Mutating an antibody Fv against a COQ10 START domain protein

The target is a coenzyme Q-binding protein COQ10 START domain-containing protein from Bacteroidota, or possibly one domain of it: MRLDLQTPVAGDYRQVLARFDRSLFEQLTPPGAKVELVRFDGSHKGDVVHIRLHLPLLPAQDWVSHITDEGETEERAWFVDEGRQLPFFLRQWKHQHIVENRGASCVIIDRIDFGTPGWLPAFLLWPVLWAQFAFRKPVYRRVFGRT

The starting binder is an antibody Fv with a heavy and a light chain: VH: EVKLEESGGGLVQPGGSMKLSCAASGFTFSKHFMDWVRQSPEKGLEWVAEIRKKSNNYAIHYAESVKGRFTVSRDDSKSSVYLQMNSLRAEDTGIYYCSGINFEYWGQGTLVTVSA VL: QVVLTQSPGIMSASPGEKVTITCSASSSVPEIYWFQQKPGTSPKLWIYSFHPFDSGVPARFRGSGSGTSYSLTISRMEAEDAATYYCQQYNDNPYTFGGGTKLEIK

Predicted complex (target, then binder):
């Protein structure tokens, strides 16, 4: 199932993607969420990102992603992370982090393909994930500037 | 094509010093960690050291067995990583590999022999 | 540090046999990588998490496991699969390798 969220921001698309660093990642954590950033190598191919989710009444859930693709053209810059170890409610995770050139501004695209286990219909998780990633929009605008 | 090429190995006496070099090509060197791994018949494969990239402030980590004796460094302008080995011991004998992009690519190795 | 213990140390298999090599970790790790090494060559990344690393790795190779118990499986042994296999974790420093499993063809 797919989520596709777009956020127009100020700035050059290459510089915006280059600022997808540990500091930005920490700011993208929703308020009140208990997320531990165990490892953050960066956003280049071969890099590993490991977070630990602390959910009420459950053991901590490890979420390990690898950066599997990256690139840049005159029209966009991107990197892709894919889940290697996922929380119990996910079976597949692919997150494309794309910044599209708009000249003096750009658009941050969060494109997520996810799968769920057989006991959890994906359409039930979709609105929860949408809300979690929609939180990123005001953070992006604050960090990079509004158009 | 990614290429990693180690050099600088050879015969050295215990307590001696040696510097290994690894030249890289075929990828954007400055955007990736670099690691040194050694191999011996007795210990098999053993991770030795890692130097991270600019976005991680070039953080350095060593295996406990070499800490204080070995120094890893990199020169991004030359796409090269180095391993300075001091106070060498017989147990440091082995083939030394450089590895990049989190162990996806390996060089051919350079032999280091520490023998009286 | 995380100690990886491979079993067996040496084994032989006939062509067409199913082969399983195990890698036991002293503490839980999120994933294990596997390397293949033939004499006179450097190690090659062979299994990336649970799957063949690239198209140069035969589809008969698979990884499995979780927590402290991982394995590499060859569904049908071929003569070219004779090599030494190493498991590795690199999620935490110090990074560690298993002791290796030498797989021979009968």
């Amino acid at each position: 199932m797919r989520l596709d969220l777009q956020t127009p921001v100020a700035g050059d698309y290459r510089q915006v993607l280059a600022r997808f660093d540990r500091s930005l990642f920490e700011q993208l954590t929703p308020p009140g969420a208990k997320v531990e950033l165990v490892r953050f190598d960066g956003s280049h191919k071969g890099d590993v990102v490991h977070i630990r989710l602390h959910l009420p009444l459950l053991p901590a859930q490890d979420w390990v992603s690898h950066i599997t693709d990256e690139g840049e053209t005159e029209e966009r810059a991107w990197f892709v992370d894919e889940g290697r170890q996922l929380p119990f409610f996910l079976r597949q995770w692919k997150h494309q982090h794309i910044v599209e050139n708009r000249g003096a501004s750009c658009v941050i695209i969060d494109r997520i393909d996810f799968g769920t286990p057989g006991w959890l219909p994906a359409f039930l998780l979709w609105p929860v994930l949408w809300a979690q990633f929609a939180f990123r929009k005001p953070v992006y605008r604050r960090v990079f500037g509004r158009t | 094509e990614v290429k990693l090429e180690e050099s600088g190995g050879g015969l050295v006496q215990p307590g001696g010093s040696m510097k290994l070099s690894c030249a890289a090509s075929g990828f954007t060197f400055s955007k990736h960690f670099m690691d040194w791994v050694r191999q011996s018949p007795e210990k098999g494969l053993e991770w030795v050291a890692e130097i991270r990239k600019k976005s991680n402030n070039y953080a350095i980590h060593y295996a406990e067995s070499v800490k204080g004796r070995f120094t890893v460094s990199r020169d991004d302008s030359k796409s090269s990583v180095y391993l300075q080995m001091n106070s060498l011991r017989a147990e440091d004998t082995g083939i030394y590999y450089c590895s990049g992009i989190n162990f996806e690519y390996w060089g051919q190795g350079t032999l280091v022999t520490v023998s009286a | 540090q995380v100690v990886l213990t491979q079993s067996p140390g040496i084994m032989s298999a006939s062509p067409g046999e199913k082969v399983t090599i195990t890698c036991s970790a002293s503490s839980s790790v999120p994933e294990i990588y596997w390397f293949q090494q033939k004499p006179g060559t450097s190690p090659k990344l062979w299994i990336y998490s649970f799957h063949p690393f690239d198209s140069g790795v035969p589809a008969r190779f698979r990884g499995s496991g979780s927590g402290t118990s991982y394995s590499l499986t060859i569904s049908r042994m071929e003569a070219e699969d004779a090599a030494t296999y190493y498991c590795q974790q690199y999620n935490d420093n110090p990074y560690t390798f298993g002791g290796g499993t030498k797989l021979e063809i009968k």

Residues are numbered sequentially along each chain, not by an antibody scheme. The site lies mostly on the target's strands, with a loop contributing Asp41, His44 and Lys45. The heavy chain meets this loop and the adjoining Gly46 and Asp47, while the light chain covers target Arg39, Val64, His66 and Arg84.

Every structure here is predicted and every effect comes from scoring the modelled interface, so nothing is measured. Each mutant is built on and compared with the best design so far, called the reference.

Heavy-chain Phe33Asp + Lys53Leu ranks lower than the starting design. In the reference, Phe33 in CDR-H1 rests against target Asp41, while Lys53 in CDR-H2 hydrogen bonds to the Asp41 backbone and forms a salt bridge with target Asp47. The mutant cannot be placed reliably. Adding an acid and removing a base beside two aspartates is probably a poor match, though neither mutation can be blamed alone.

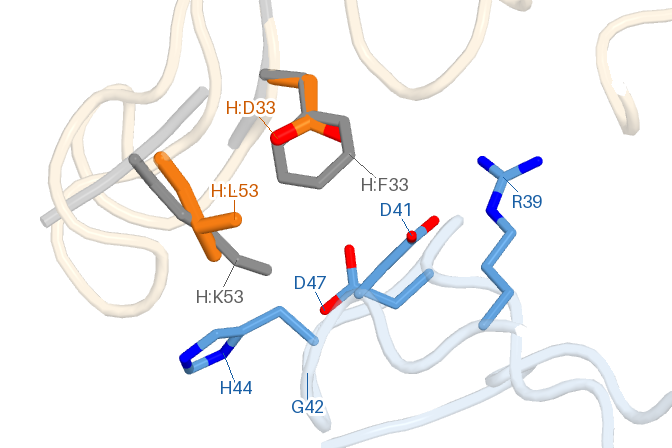
Heavy-chain Phe33Asp + Lys53Leu is laid onto the reference pose near target Asp41, His44 and Asp47, with old side chains gray, new ones orange and target residues blue. The close-ups each come from a single predicted structure, whose polar contacts are dashed; the description keeps to bonds found in a majority of the models.

Heavy-chain Lys31His is predicted to boost binding and becomes part of the reference. The lysine in CDR-H1 simply lies against target His44, whereas the histidine keeps that contact and adds a hydrogen bond to it. A compact polar side chain seems to suit this spot better than a long, charged one.

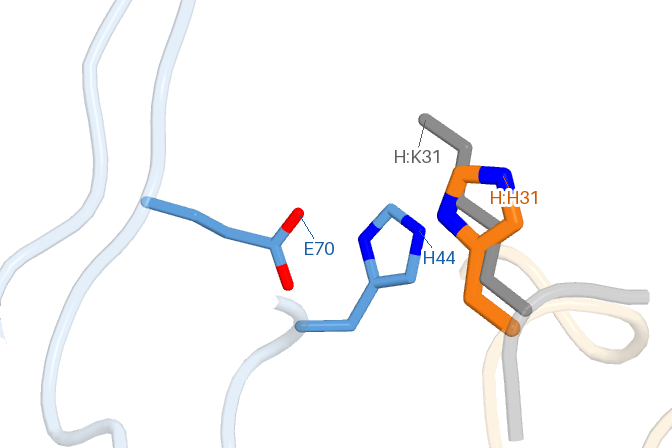
Heavy-chain Lys31His is shown with target His44 and Glu70.

Light-chain Ser49Ala + Asn91Gln scores about the same, so the reference stays. Ala49 in CDR-L2 still touches target Arg84, and Gln91 in CDR-L3 keeps its backbone hydrogen bond to target Arg39 while reaching Val64. At target His66, light-chain Tyr90 gains a contact, but light-chain Glu31, Tyr33 and Tyr48 lose their hydrogen bonds. The gains may offset the losses, or those bonds may be worth little.

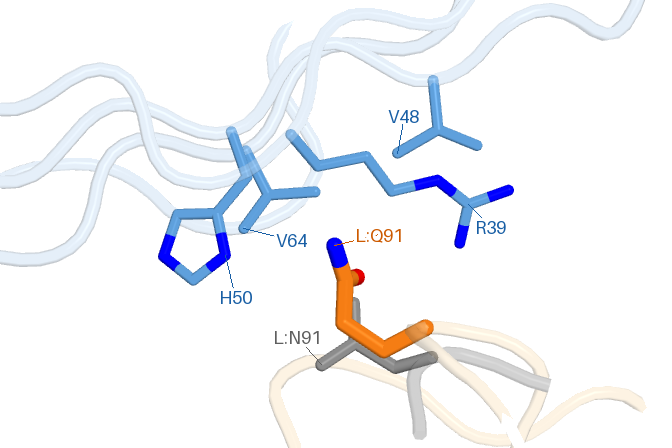
Light-chain Asn91Gln is shown with target Arg39, Val48, His50 and Val64.

With heavy-chain Ser55Glu + Asn102Asp, the modelled interaction gets much weaker. Ser55 in CDR-H2 only grazes target Asp41, but Asn102 in CDR-H3 sits against target Gly46 and hydrogen bonds to its backbone. The mutant has no dependable pose. Aspartate lacks the hydrogen bond donor of asparagine's amide, and both mutations bring negative charge toward the target's aspartates, so either effect could contribute.

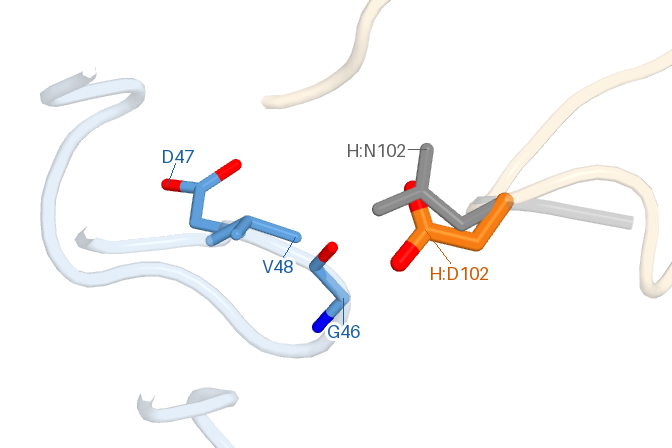
Heavy-chain Asn102Asp is shown with target Gly46, Asp47 and Val48.

Light-chain Glu31Gln + Tyr33Thr + Tyr90Asp is predicted to be tolerated, but brings no gain and is not kept. In CDR-L1, positions 31 and 33 give up their packing and hydrogen bonds with target His66, and Gln31 merely brushes target Gln85. In CDR-L3, Asp90 trades the tyrosine's contact with target Val48 for a salt bridge to Arg39. Heavy-chain Arg52 also pairs with target Asp41, so new charge pairs may compensate for what is lost.

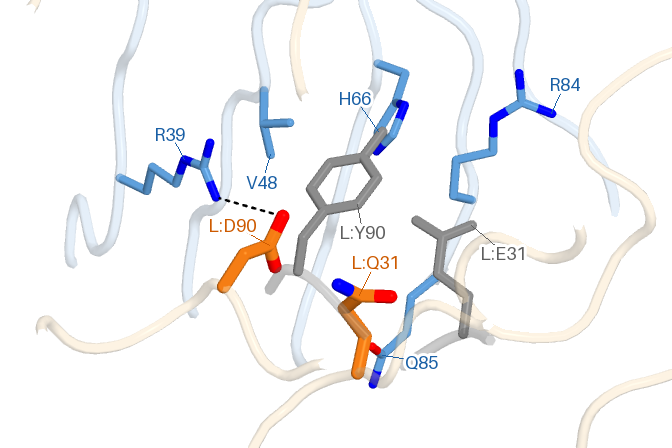
Light-chain Glu31Gln + Tyr90Asp is shown with target Arg39, Val48, His66, Arg84 and Gln85.

Heavy-chain Lys53Gln is predicted to be severely damaging. Glutamine can still donate hydrogen bonds, but it cannot replace the lysine's salt bridge to target Asp47, and the model no longer settles on a binding position. Because this mutation comes alone, it shows that the lysine itself matters to the prediction, most likely through its charge.

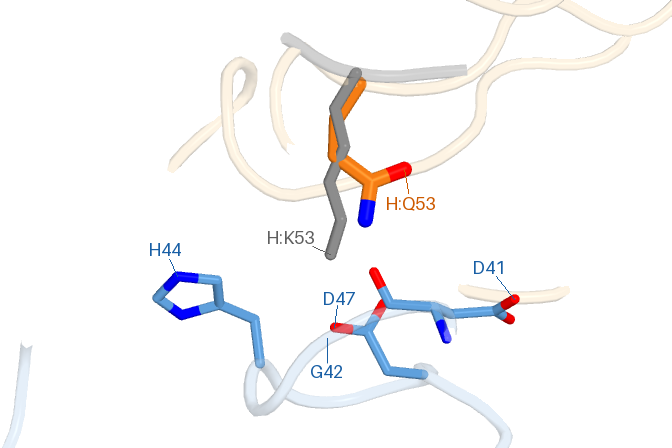
Heavy-chain Lys53Gln is laid onto the reference pose near target Asp41, Gly42, His44 and Asp47.

Heavy-chain Ile101Glu ranks far lower. The isoleucine in CDR-H3 packs against target Lys45, and the glutamate version yields no trustworthy pose. An acid next to a lysine looks attractive on paper, but much of a lysine side chain is hydrocarbon. This position probably serves as a nonpolar surface for it to rest on.

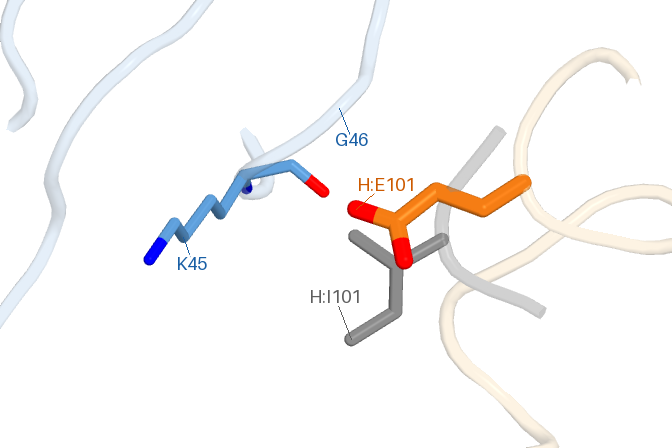
Heavy-chain Ile101Glu is shown with target Lys45 and Gly46.

Light-chain Ser49Gly leaves the score essentially unchanged and is not adopted. The serine leans on target Arg84, which glycine hardly reaches. Together with the earlier mutant carrying alanine here, this suggests that the serine side chain contributes little.

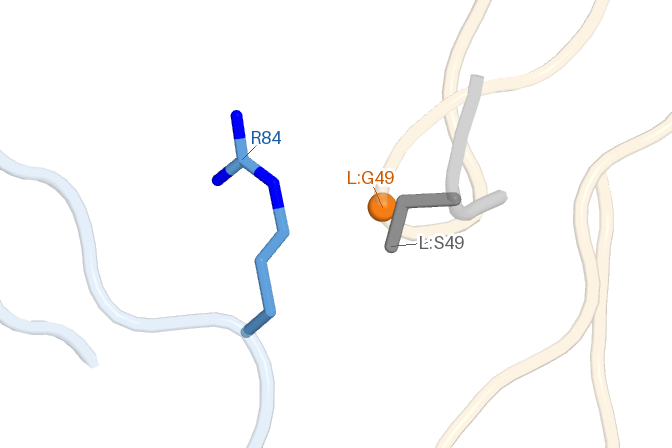
Light-chain Ser49Gly is shown with target Arg84.

Heavy-chain Asn56Leu ranks level with the reference, which stays in place. This CDR-H2 position exchanges a hydrogen bond to the backbone of target Asp41 for packing against the same residue. Light-chain Glu31 and Tyr48 lose their hydrogen bonds to target His66, as does the light-chain Tyr90 backbone to target Arg39. None of these bonds appears indispensable.

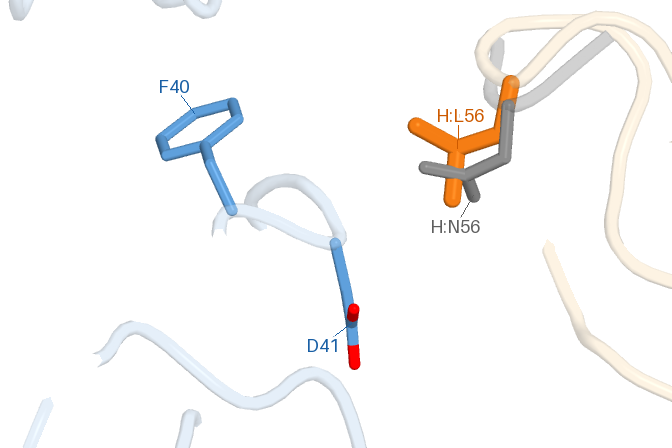
Heavy-chain Asn56Leu is shown with target Phe40 and Asp41.

Light-chain Pro30Ile is superior by the score and is carried forward. The proline in CDR-L1 touches target Val64 and Gln85, while the isoleucine packs against target His50. A branched hydrophobic side chain may fit this strand surface better, and removing proline's backbone constraint could also let the loop adjust.

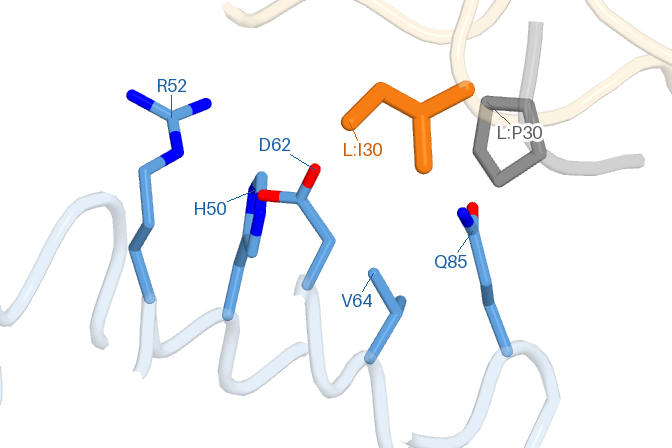
Light-chain Pro30Ile is shown with target His50, Asp62, Val64 and Gln85.

Heavy-chain Arg52Glu + heavy-chain Glu104Ile + light-chain Asn91Trp is predicted to diminish binding. Some changes look helpful: Glu52 removes a positive charge from beside target Arg39, and Trp91 spreads over target Arg39, Val48 and Val64 while hydrogen bonding to His50. However, Ile104 in CDR-H3 gives up a salt bridge to target Lys45, and heavy-chain His32 loses its packing and hydrogen bond with that residue too. The losses around Lys45 may outweigh the new contacts, although the mutations are not tested separately.

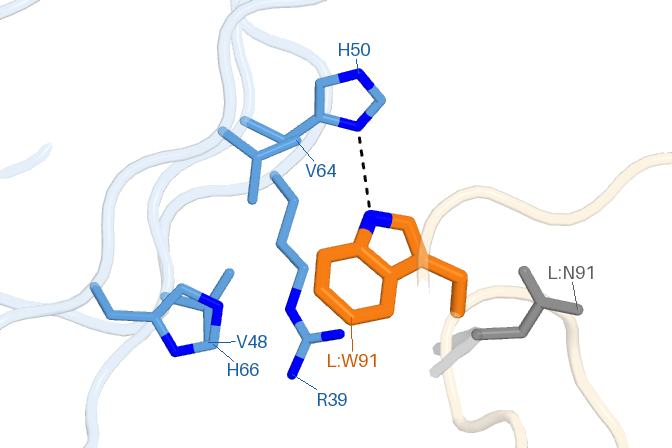
Light-chain Asn91Trp is shown with target Arg39, Val48, His50 and Val64.

Heavy-chain Asn56Lys + light-chain Tyr48Phe is far inferior by the score. In the current reference, Asn56 only skims target Phe40 and Asp41. Lys56 hydrogen bonds to the Phe40 backbone but comes close to the positive charge of target Arg22. Phe48, a framework residue, keeps its contact with target Arg84 and adds His66, and the whole pose shifts. Charge repulsion is a plausible cause, but the missing tyrosine hydroxyl cannot be excluded.

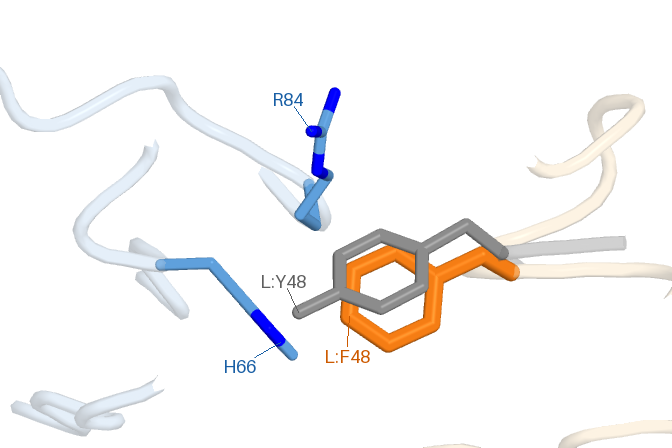
Light-chain Tyr48Phe is shown with target His66 and Arg84.

With heavy-chain Ile101His, the modelled interaction gets weaker. The histidine still packs against target Lys45 and even hydrogen bonds to its backbone. Its neighbours lose out, however: heavy-chain His32 no longer packs against Lys45, nor heavy-chain Asn102 against target Gly46. As with glutamate, a polar replacement seems to fit this loop less well than isoleucine.

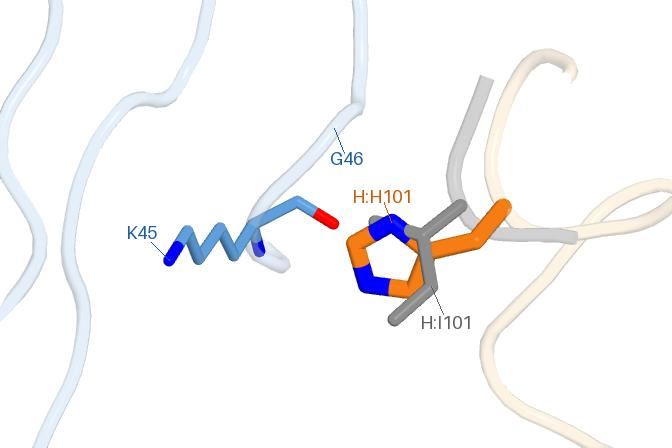
Heavy-chain Ile101His is shown with target Lys45 and Gly46.

Light-chain Tyr90Trp is predicted to be neutral and is left behind. The tyrosine hydrogen bonds to target Arg39 and lies against Arg39 and Val48. Tryptophan loses the bond but extends the packing to target His50 and Val64, in what looks like an even trade.

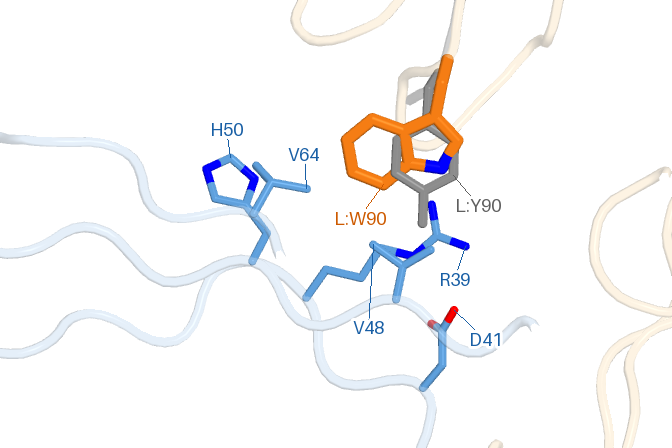
Light-chain Tyr90Trp is shown with target Arg39, Val48, His50 and Val64.

Heavy-chain Asn56Tyr is predicted to diminish binding sharply. The asparagine makes only glancing contact with target Phe40 and Asp41, yet with tyrosine the complex cannot be modelled with confidence. Since leucine is tolerated in an earlier reference and the lysine-containing mutant fares badly, there may be too little room here for a long or bulky side chain.

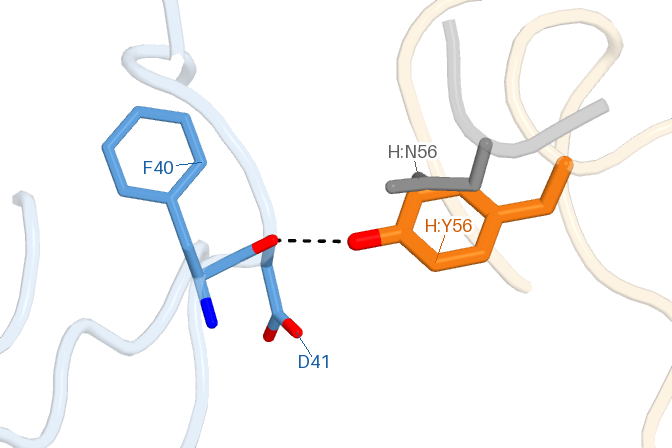
Heavy-chain Asn56Tyr is shown with target Phe40 and Asp41.

Heavy-chain His31Asn + light-chain Pro94Leu ranks higher and becomes the reference. Asn31 stays against target His44 without the histidine's hydrogen bond, and position 94 in CDR-L3 has no consistent target contact before or after. Elsewhere, the backbone of light-chain Ile30 gains a hydrogen bond to target Gln85, while light-chain Tyr90 leaves target Val48. These contacts do not clearly explain the gain, but they suggest that the hydrogen bond to His44 is optional.

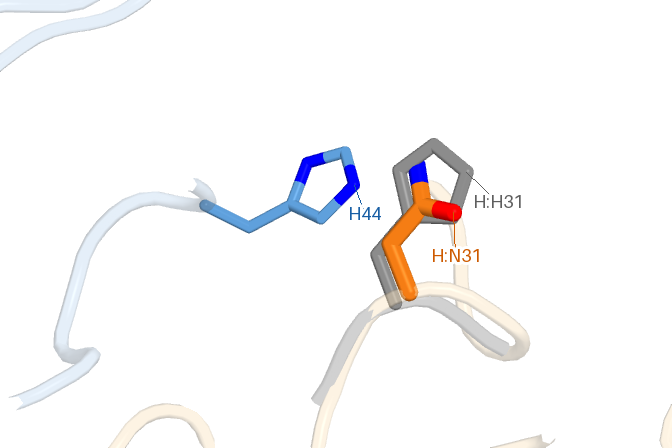
Heavy-chain His31Asn is shown with target His44.

Heavy-chain Arg52Lys + light-chain His51Arg + light-chain Asn91His is predicted to be advantageous, and all three mutations are kept. Lys52 loses the arginine's faint contact with target Asp41, His91 makes no lasting contact, and Arg51 in CDR-L2 moves near target Arg84, a pairing that would normally repel. The visible gain is a hydrogen bond from the unchanged light-chain Tyr95 to target Arg39. The benefit may therefore be indirect, and it cannot be assigned to one mutation.

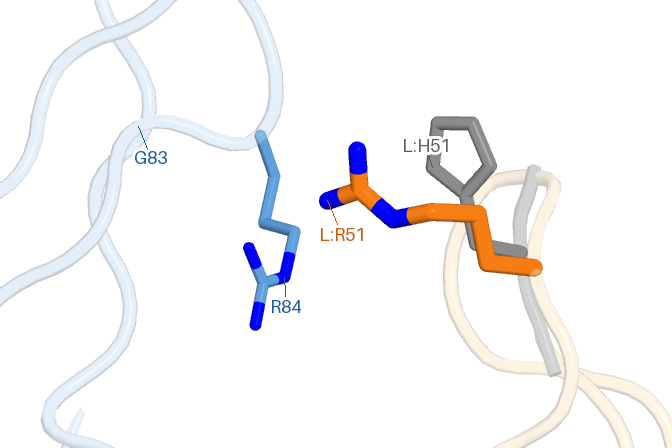
Light-chain His51Arg is shown with target Gly83 and Arg84.

That mutant is the best design overall, ranking far higher than the start and with a confidently predicted interface. It carries heavy-chain Lys31Asn + Arg52Lys and light-chain Pro30Ile + His51Arg + Asn91His + Pro94Leu.

Its sequence is: VH: EVKLEESGGGLVQPGGSMKLSCAASGFTFSNHFMDWVRQSPEKGLEWVAEIKKKSNNYAIHYAESVKGRFTVSRDDSKSSVYLQMNSLRAEDTGIYYCSGINFEYWGQGTLVTVSA VL: QVVLTQSPGIMSASPGEKVTITCSASSSVIEIYWFQQKPGTSPKLWIYSFRPFDSGVPARFRGSGSGTSYSLTISRMEAEDAATYYCQQYHDNLYTFGGGTKLEIK

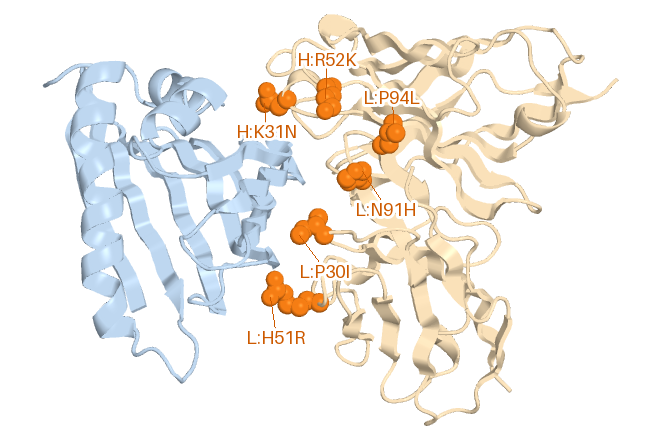
The whole final complex is shown with the target pale blue, the binder pale orange and side chains that differ from the start as orange spheres.

For this target, the predictions favor a heavy chain that preserves its fit to the stretch from Asp41 to Asp47. The clearest needs are a positive side chain at heavy-chain 53 for target Asp47 and a hydrophobic one at heavy-chain 101 for target Lys45. Combined mutants also suggest keeping heavy-chain Phe33 against target Asp41, Asn102 against target Gly46, and His32 and Glu104 near target Lys45. Heavy-chain 31 does well with a compact polar residue beside target His44, and heavy-chain 56 with a modest, uncharged one.

On the light chain, the predictions favor isoleucine over proline at position 30, against target His50. They are more permissive at light-chain 31, 33, 49 and 90, where contacts with target Arg39, His66 and Arg84 can be exchanged at little cost. What they advise against is new acidic residues facing the target's Asp41 to Asp47 stretch, long or bulky side chains at heavy-chain 56, and extra contacts that come at the expense of the packing around target Lys45 and Gly46.